Scientist: The target is a tetratricopeptide repeat protein from an Atribacteria bacterium, possibly just one domain of it, and the binder is a nanobody.

Target sequence: MKALDLATSSSSPPSGNTGIIIYLNTRIGYIYYEKKKYSQAIKYLEKAEVMSPHYLEAVYYLGLSYDKIGEKEKARKFLSRVIELAPQSEFAQEAEKKLKKFE

Starting nanobody: QVQLQESGGGLVQAGGSLRLSCTYSGQITIFTVMGWFRQAPGKERETVATISLTFGLTQYADAVKGRFTISRDNAKDTVYLEMNSLKPEDTAVYYCASGEGGAGFMVNINWGQGTQVTVSS

Predicted complex (target, then binder):
Amino acid sequence: MKALDLATSSSSPPSGNTGIIIYLNTRIGYIYYEKKKYSQAIKYLEKAEVMSPHYLEAVYYLGLSYDKIGEKEKARKFLSRVIELAPQSEFAQEAEKKLKKFE
Amino acid sequence: QVQLQESGGGLVQAGGSLRLSCTYSGQITIFTVMGWFRQAPGKERETVATISLTFGLTQYADAVKGRFTISRDNAKDTVYLEMNSLKPEDTAVYYCASGEGGAGFMVNINWGQGTQVTVSS
């Protein structure tokens, strides 16, 4: 069963309904982020992150949203997770650039 | 929608290798996931492997883990399935697919035309 083990779930693989819920909360959070409503974005992105801490689509925008509201330690937490889990992704490079500005 | 073009299928002996390619075009977002699915005669289509295009995170069906590798080349807008140690039970039509979600789940799936893989023994 190791090939179906989902790295993004906490202790058990998500069901189809669980994956849809994670995706929908992330899409809602993303829409609020694009509208610059960062506190509302965080609310929905955190729901997805709690359900799947390694769902980097949510984690990345959660980090960006916390940066936008000045919560730099929380932003560092989530952007560092993107770097750790997907170090060769273009978004890991973007996360590194943002973290350098946190001096 | 994303447009998909598969290639690379064929006939191979058990133990052999094949590489499938899927070139994609269209609007890519952070949520875009690509995958390979397969359908043997008389069976339901099943997930083989998925990859998030933004993060490169992958998931594999148990039956193929350790033998198949999904990868992406964003410069060529192409996703690959490297199939090694092929078995007769891998015989199927293989479909490239695109959708939204993450590694391990996809919604709003758009299918390629399929390419036949036949593993003889």
């Amino acid at each position: 069963m190791k090939a179906l083990d989902l790295a993004t779930s906490s202790s058990s693989p998500p069901s189809g309904n669980t994956g849809i819920i994670i995706y929908l909360n992330t899409r809602i959070g993303y829409i609020y982020y694009e509208k610059k409503k960062y506190s509302q974005a965080i609310k929905y992105l955190e729901k997805a992150e709690v359900m799947s801490p390694h769902y980097l689509e949510a984690v990345y925008y959660l980090g960006l949203s916390y940066d936008k509201i000045g919560e730099k330690e929380k932003a560092r937490k989530f952007l560092s997770r993107v770097i750790e889990l997907a170090p060769q992704s273009e978004f890991a490079q973007e996360a590194e650039k943002k973290l350098k500005k946190f001096e | 929608q994303v447009q998909l073009q598969e290639s690379g299928g064929g006939l191979v002996q058990a133990g052999g290798s094949l590489r499938l390619s899927c070139t994609y075009s269209g609007q890519i977002t952070i949520f875009t996931v690509m995958g390979w699915f397969r359908q043997a005669p008389g069976k339901e289509r099943e997930t083989v492997a998925t990859i998030s295009l933004t993060f490169g995170l992958t998931q594999y069906a148990d039956a193929v883990k350790g033998r198949f590798t999904i990868s992406r080349d964003n410069a060529k807008d192409t996703v690959y399935l490297e199939m090694n140690s092929l078995k007769p039970e891998d015989t199927a039509v293989y479909y490239c697919a695109s959708g939204e979600g993450g590694a391990g789940f996809m919604v709003n799936i758009n299918w390629g035309q399929g390419t036949q893989v036949t593993v003889s023994s």

What is the site like?

Colleague: It is mostly helical, with adjoining loops. The target offers aromatic rings, including Tyr23, Tyr55 and Phe91, alongside charged Arg27 and Glu57. Numbering runs sequentially along each chain, without an antibody scheme. All structures and outcomes here are computed, and none has been checked by experiment.

Scientist: Take F31E with S52P. In CDR1, Phe31 lies against the target's Tyr23, Thr26, Arg27, Tyr30 and Glu57; in CDR2, Ser52 grazes Glu57. What happens?

Colleague: Computed binding drops sharply, with no reliable placement of the nanobody. Glutamate may suit this largely aromatic patch poorly, and proline may distort CDR2.

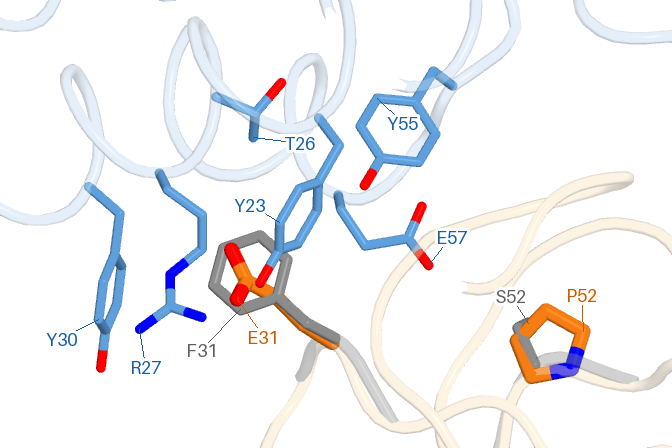
F31E and S52P overlaid on the parent's pose near the target's Tyr23, Arg27, Tyr30 and Glu57, with old side chains gray, new ones orange and target residues blue. In every panel, a dashed line is a polar contact in that particular model; only those that persist from model to model count as bonds in the text.

Scientist: What about T54S, G104S and F105G? Thr54 touches the target's Phe91. In CDR3, Gly104 has no stable contact, while Phe105 meets the target's Gly19, Tyr23 and Tyr55.

Colleague: A large predicted loss. The binder shifts, Ser54 keeps Phe91, Ser104 skims Gly19, and Gly105 holds nothing steadily. Removing the ring is the likeliest cause, though it isn't isolated.

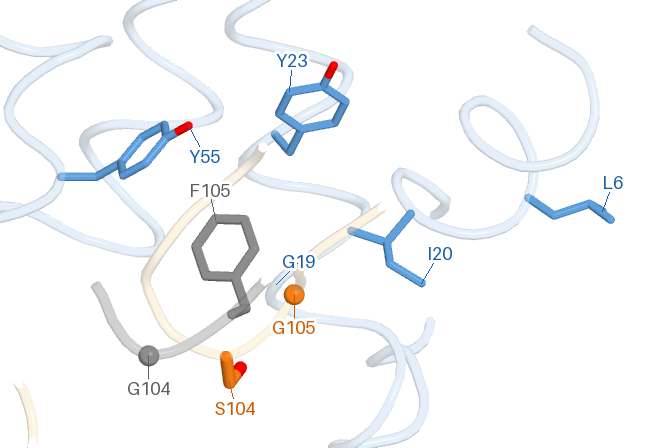
F105G and G104S beside the target's Gly19, Tyr23 and Tyr55.

Scientist: And F55A alone? This CDR2 ring contacts the target's Leu56, Glu57, Val82, Ala86 and Phe91.

Colleague: Predicted binding is reduced. Ala55 retains only Phe91. As the binder moves, its Ile30 trades the target's Glu57 and Phe91 for Tyr30, and its Phe31 loses Glu57. A methyl group probably cannot fill this mostly nonpolar hollow.

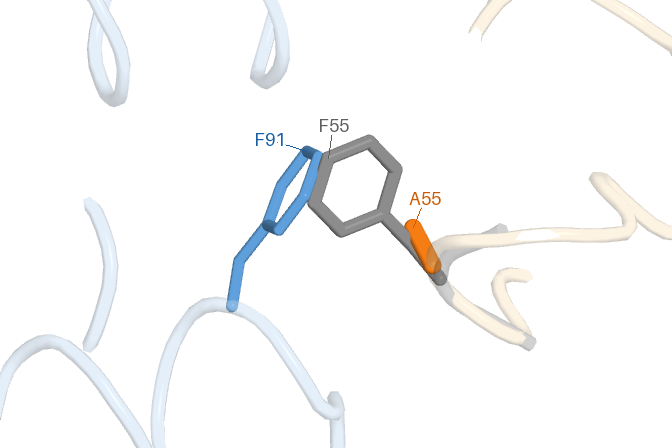
F55A by the target's Phe91, with the old binder overlaid on the new pose.

Scientist: Suppose F55Y goes in that hollow, together with G101S. In CDR3, Gly101 makes a backbone hydrogen bond to the target's Tyr55.

Colleague: The pair is predicted to diminish binding greatly, leaving the pose uncertain. A buried hydroxyl might lack a partner, or serine might disturb a backbone shape that glycine allows.

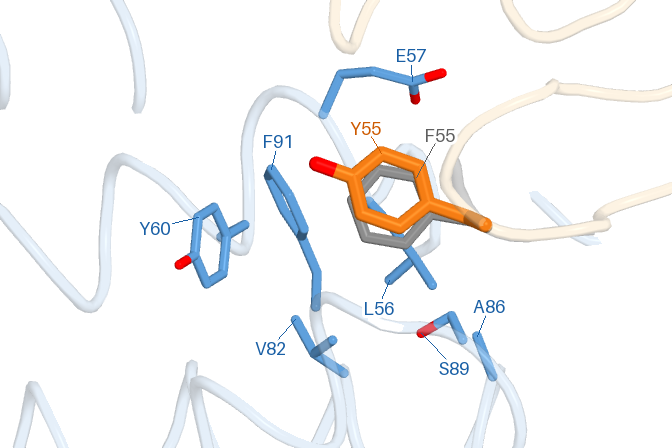
F55Y overlaid on the parent's pose among the target's Leu56, Val82, Ala86 and Phe91.

Scientist: How about L57F, A103T and F105N? The binder's Leu57 rests on the target's Leu56, Ala103 has no lasting contact, and Phe105 sits against Gly19, Tyr23 and Tyr55.

Colleague: Computed binding goes down steeply, and no dependable pose emerges. Small, polar asparagine is probably a poor substitute for the ring, but the other edits may contribute.

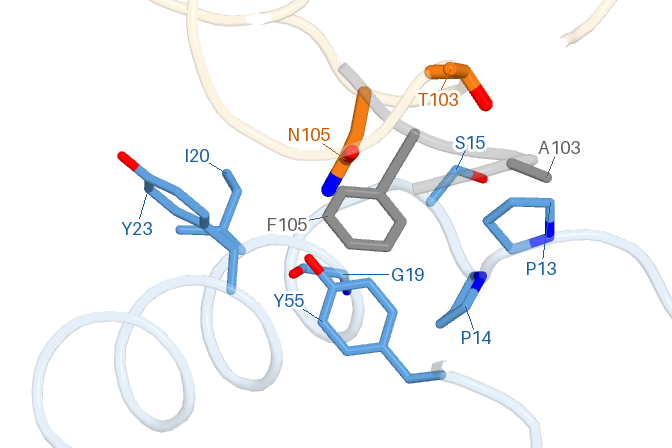
F105N and A103T near the target's Pro14, Gly19, Tyr23 and Tyr55.

Scientist: Then T54D with F105Y, changing the threonine against the target's Phe91 and that same CDR3 ring?

Colleague: That brings a heavy predicted loss, with no trustworthy pose. Aspartate puts charge beside a nonpolar ring, and tyrosine's hydroxyl needs room and a partner. Either could be responsible.

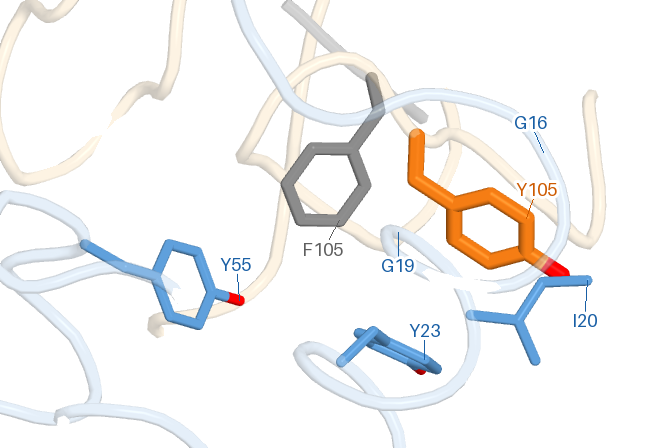
F105Y near the target's Gly19, Ile20, Tyr23 and Tyr55.

Scientist: What does V107F do? Val107, in CDR3, touches the target's Tyr23.

Colleague: It is predicted to boost binding, so this variant becomes the parent sequence. Phe107 keeps Tyr23 and reaches the target's Gly19 and Ile20, probably covering helix surface that valine is too short for. The binder also resettles: its Ile30 exchanges the target's Glu57 for Tyr30, its Phe55 gains Tyr60, and its Phe105 leaves Tyr23.

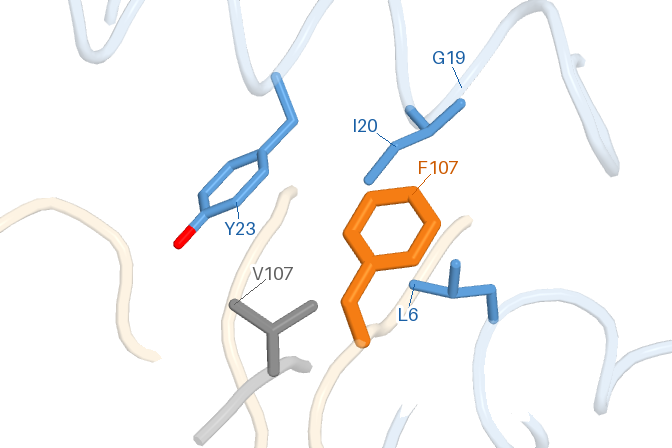
V107F beside the target's Gly19, Ile20 and Tyr23.

Scientist: On that parent, consider F31Y, F55Y and E100I. Phe31 and Phe55 occupy their usual patches. Glu100, in CDR3, lies against the target's Tyr23, hydrogen-bonds to it and forms a salt bridge with Arg27.

Colleague: Predicted binding is greatly reduced, and the pose is unresolved. Isoleucine can make neither polar interaction, which is a plausible cause, but the added hydroxyls could also matter.

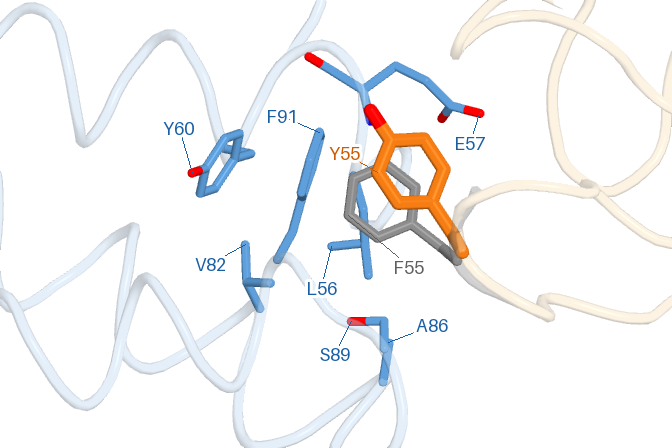
F55Y overlaid on the parent's pose near the target's Leu56, Tyr60, Val82 and Phe91.

Scientist: And L57T with N108F? Leu57 contacts the target's Leu56, while Asn108 in CDR3 makes no regular contact.

Colleague: Computed binding falls a long way. Neither new side chain engages the target steadily. In the shifted pose, the binder's Ala103 gains the target's Ile22 and Tyr55, and its Phe105 trades Pro14 for Ile20. Its Phe55 loses Ala86, and Gly101 loses its hydrogen bond. A rearranged CDR3 may be the problem.

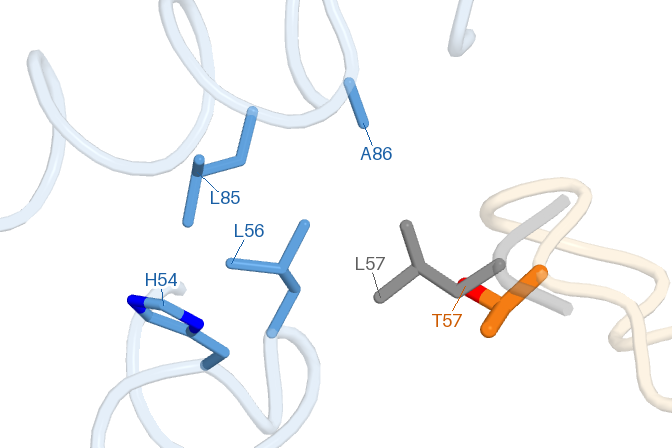
L57T near the target's His54, Leu56 and Ala86.

Scientist: What of G101A, N108Y and I109R, all in CDR3? Gly101 bonds to the target's Tyr55 through its backbone; Asn108 and Ile109 have no persistent contacts.

Colleague: The predicted loss is large, and the binder has no clear placement. Even a methyl at 101 might disturb the loop, though its effect cannot be separated from the others.

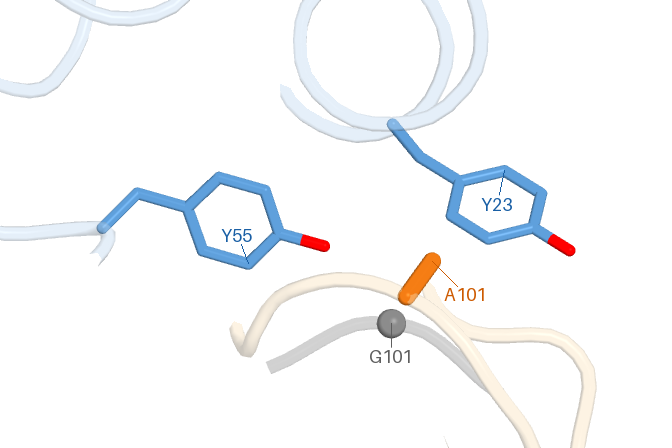
G101A overlaid on the parent's pose by the target's Tyr23 and Tyr55.

Scientist: How does G104Q fare alone? Gly104 just brushes the target's Ser12, Pro13 and Pro14.

Colleague: Predicted binding is essentially unchanged, so the parent sequence stays. Gln104 only skims the target's Pro14, His54 and Tyr55. This position seems to have room for glutamine without offering it much to hold.

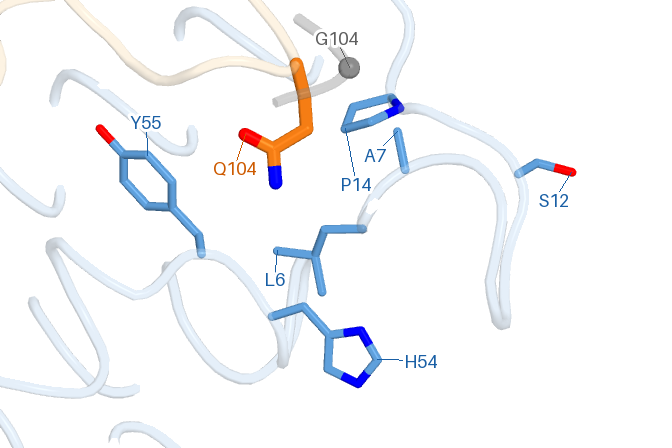
G104Q near the target's Ser12, Pro14, His54 and Tyr55.

Scientist: And E100K, G104S and I109A? Glu100 pairs with the target's Tyr23 and Arg27, Gly104 brushes the loop around Pro13, and Ile109 has no firm contact.

Colleague: Together they are predicted to diminish binding severely, with no credible pose. Lysine would replace attraction to Arg27 with repulsion, making it the main suspect, although it isn't changed alone.

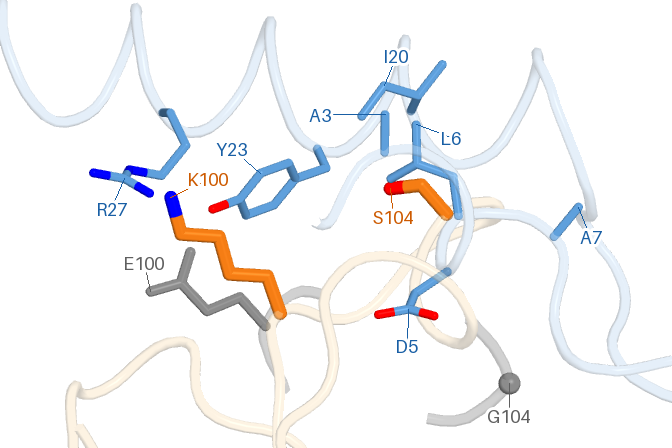
E100K and G104S overlaid on the parent's pose near the target's Ile20, Tyr23 and Arg27.

Scientist: What about N108F by itself, where the asparagine has no consistent target contact?

Colleague: Computed binding goes far down. Phe108 finds no steady partner either, yet the pose moves. The binder's Gly101 loses its hydrogen bond and its Phe55 loses the target's Tyr60, while its Ile30 swaps Tyr30 for Glu57 and its Ala103 gains Ile22 and Tyr55. The effect looks indirect, perhaps through CDR3's shape, and this edit could account for the earlier loss alongside L57T.

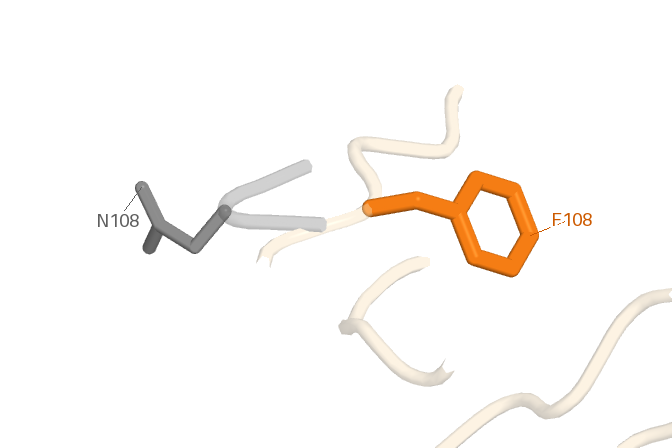
N108F with the old binder overlaid on the new pose and no target residue near enough to draw.

Scientist: Consider G102L, F105W and F107Y in CDR3. Gly102 grazes the target's Tyr55 and Glu57. Phe105 contacts Pro14, Gly19, Ile22 and Tyr55, and Phe107 covers Gly19, Ile20 and Tyr23.

Colleague: They give a major predicted loss and no well-defined pose. Every replacement is larger, so crowding is plausible, but no single edit can be blamed.

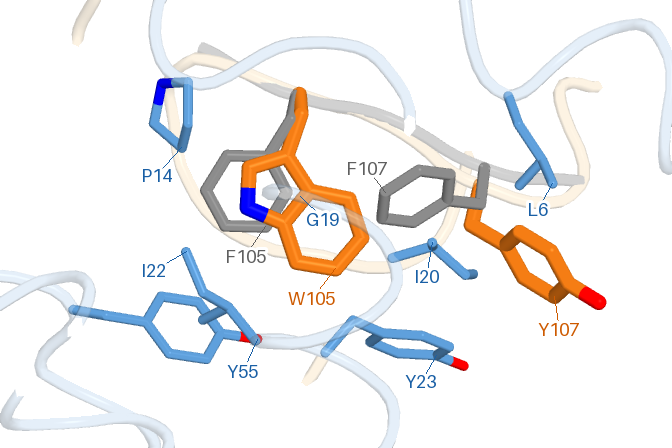
F105W and F107Y overlaid on the parent's pose near the target's Pro14, Gly19, Ile20 and Tyr23.

Scientist: And I30F, L57V and A103P? The binder's Ile30 touches the target's Tyr30, Tyr61 and Phe91, Leu57 rests on Leu56, and Ala103 has no stable contact.

Colleague: Predicted binding is improved, and these edits all enter the parent sequence. With a shift in pose, Phe30 meets the target's Glu57, Tyr60, Tyr61 and Phe91. Val57 only grazes Leu56, and Pro103 skims Pro13. The ring may fit that aromatic cluster better, and proline may stiffen CDR3, but the credit belongs to the set.

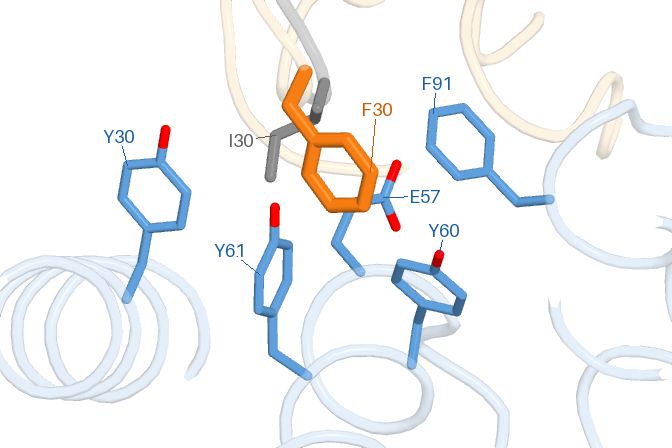
I30F among the target's Tyr30, Glu57, Tyr60, Tyr61 and Phe91.

Scientist: From there, what about F30Y with F55L? Both binder rings touch the target's Glu57, Tyr60 and Phe91; Phe30 also reaches Tyr61, and Phe55 reaches Leu56, Val82 and Ala86.

Colleague: Computed binding goes down drastically, and the pose is in doubt. Leucine may fill the hollow less well than a flat ring, or the hydroxyl at 30 may not fit.

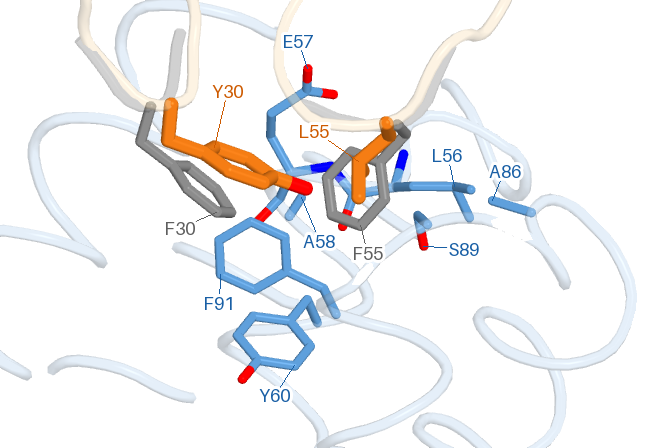
F55L and F30Y overlaid on the parent's pose near the target's Leu56, Glu57, Tyr60 and Phe91.

Scientist: And T54S with G104Q? Thr54 lies against the target's Phe91, and Gly104 lightly touches Pro13 and Pro14.

Colleague: That is a predicted gain, and both edits are kept. The pose shifts, with Ser54 still on Phe91 and Gln104 just brushing Pro14. These contacts don't explain the gain. G104Q alone was neutral in an earlier parent, but that doesn't establish T54S as the cause here.

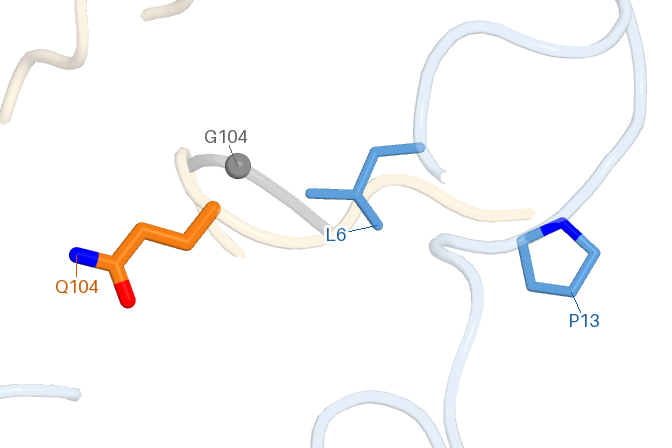
G104Q near the target's Leu6 and Pro13.

Scientist: Which design comes out best overall?

Colleague: That one, carrying I30F, T54S, L57V, A103P, G104Q and V107F. Its predicted binding is far better than the starting nanobody's, and its interface is modelled with confidence.

Final sequence: QVQLQESGGGLVQAGGSLRLSCTYSGQITFFTVMGWFRQAPGKERETVATISLSFGVTQYADAVKGRFTISRDNAKDTVYLEMNSLKPEDTAVYYCASGEGGPQFMFNINWGQGTQVTVSS

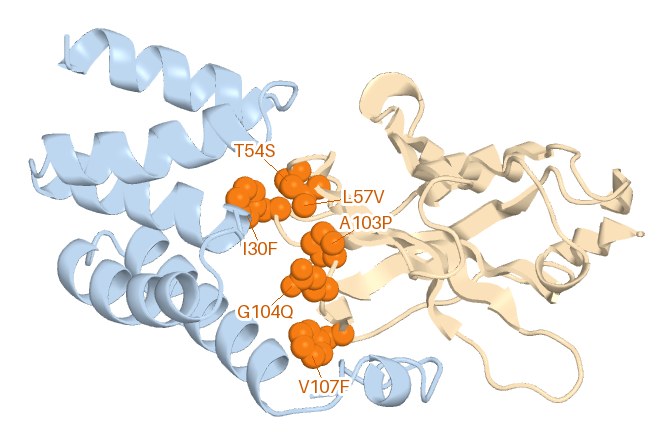
The whole final complex, with the target pale blue, the binder pale orange and side chains that differ from the start as orange spheres.

Scientist: So what does this target want from a binder?

Colleague: The predictions favor phenylalanines across neighboring patches. The binder's Phe30 and Phe55 flank the target's Tyr60 and Phe91, with serine at 54 alongside. Its Phe31 covers the target's Tyr23, Thr26, Arg27 and Tyr30, while its Phe105 and Phe107 share the surface around Pro14, Gly19 and Tyr23. Single edits support the rings at 55 and 107; the case for the others rests on contacts and combined edits.

For polar contacts, they favor keeping Glu100 for the target's Tyr23 and Arg27, and Gly101 for the backbone hydrogen bond to Tyr55. Peripheral positions 57, 103 and 104 accept valine, proline and glutamine.

They argue against shrinking Phe55 and against phenylalanine at 108, despite its lack of target contact. More tentatively, since these changes only come in combinations, avoid removing the negative charge at 100, adding a side chain at 101, or replacing the interface phenylalanines, even with tyrosine.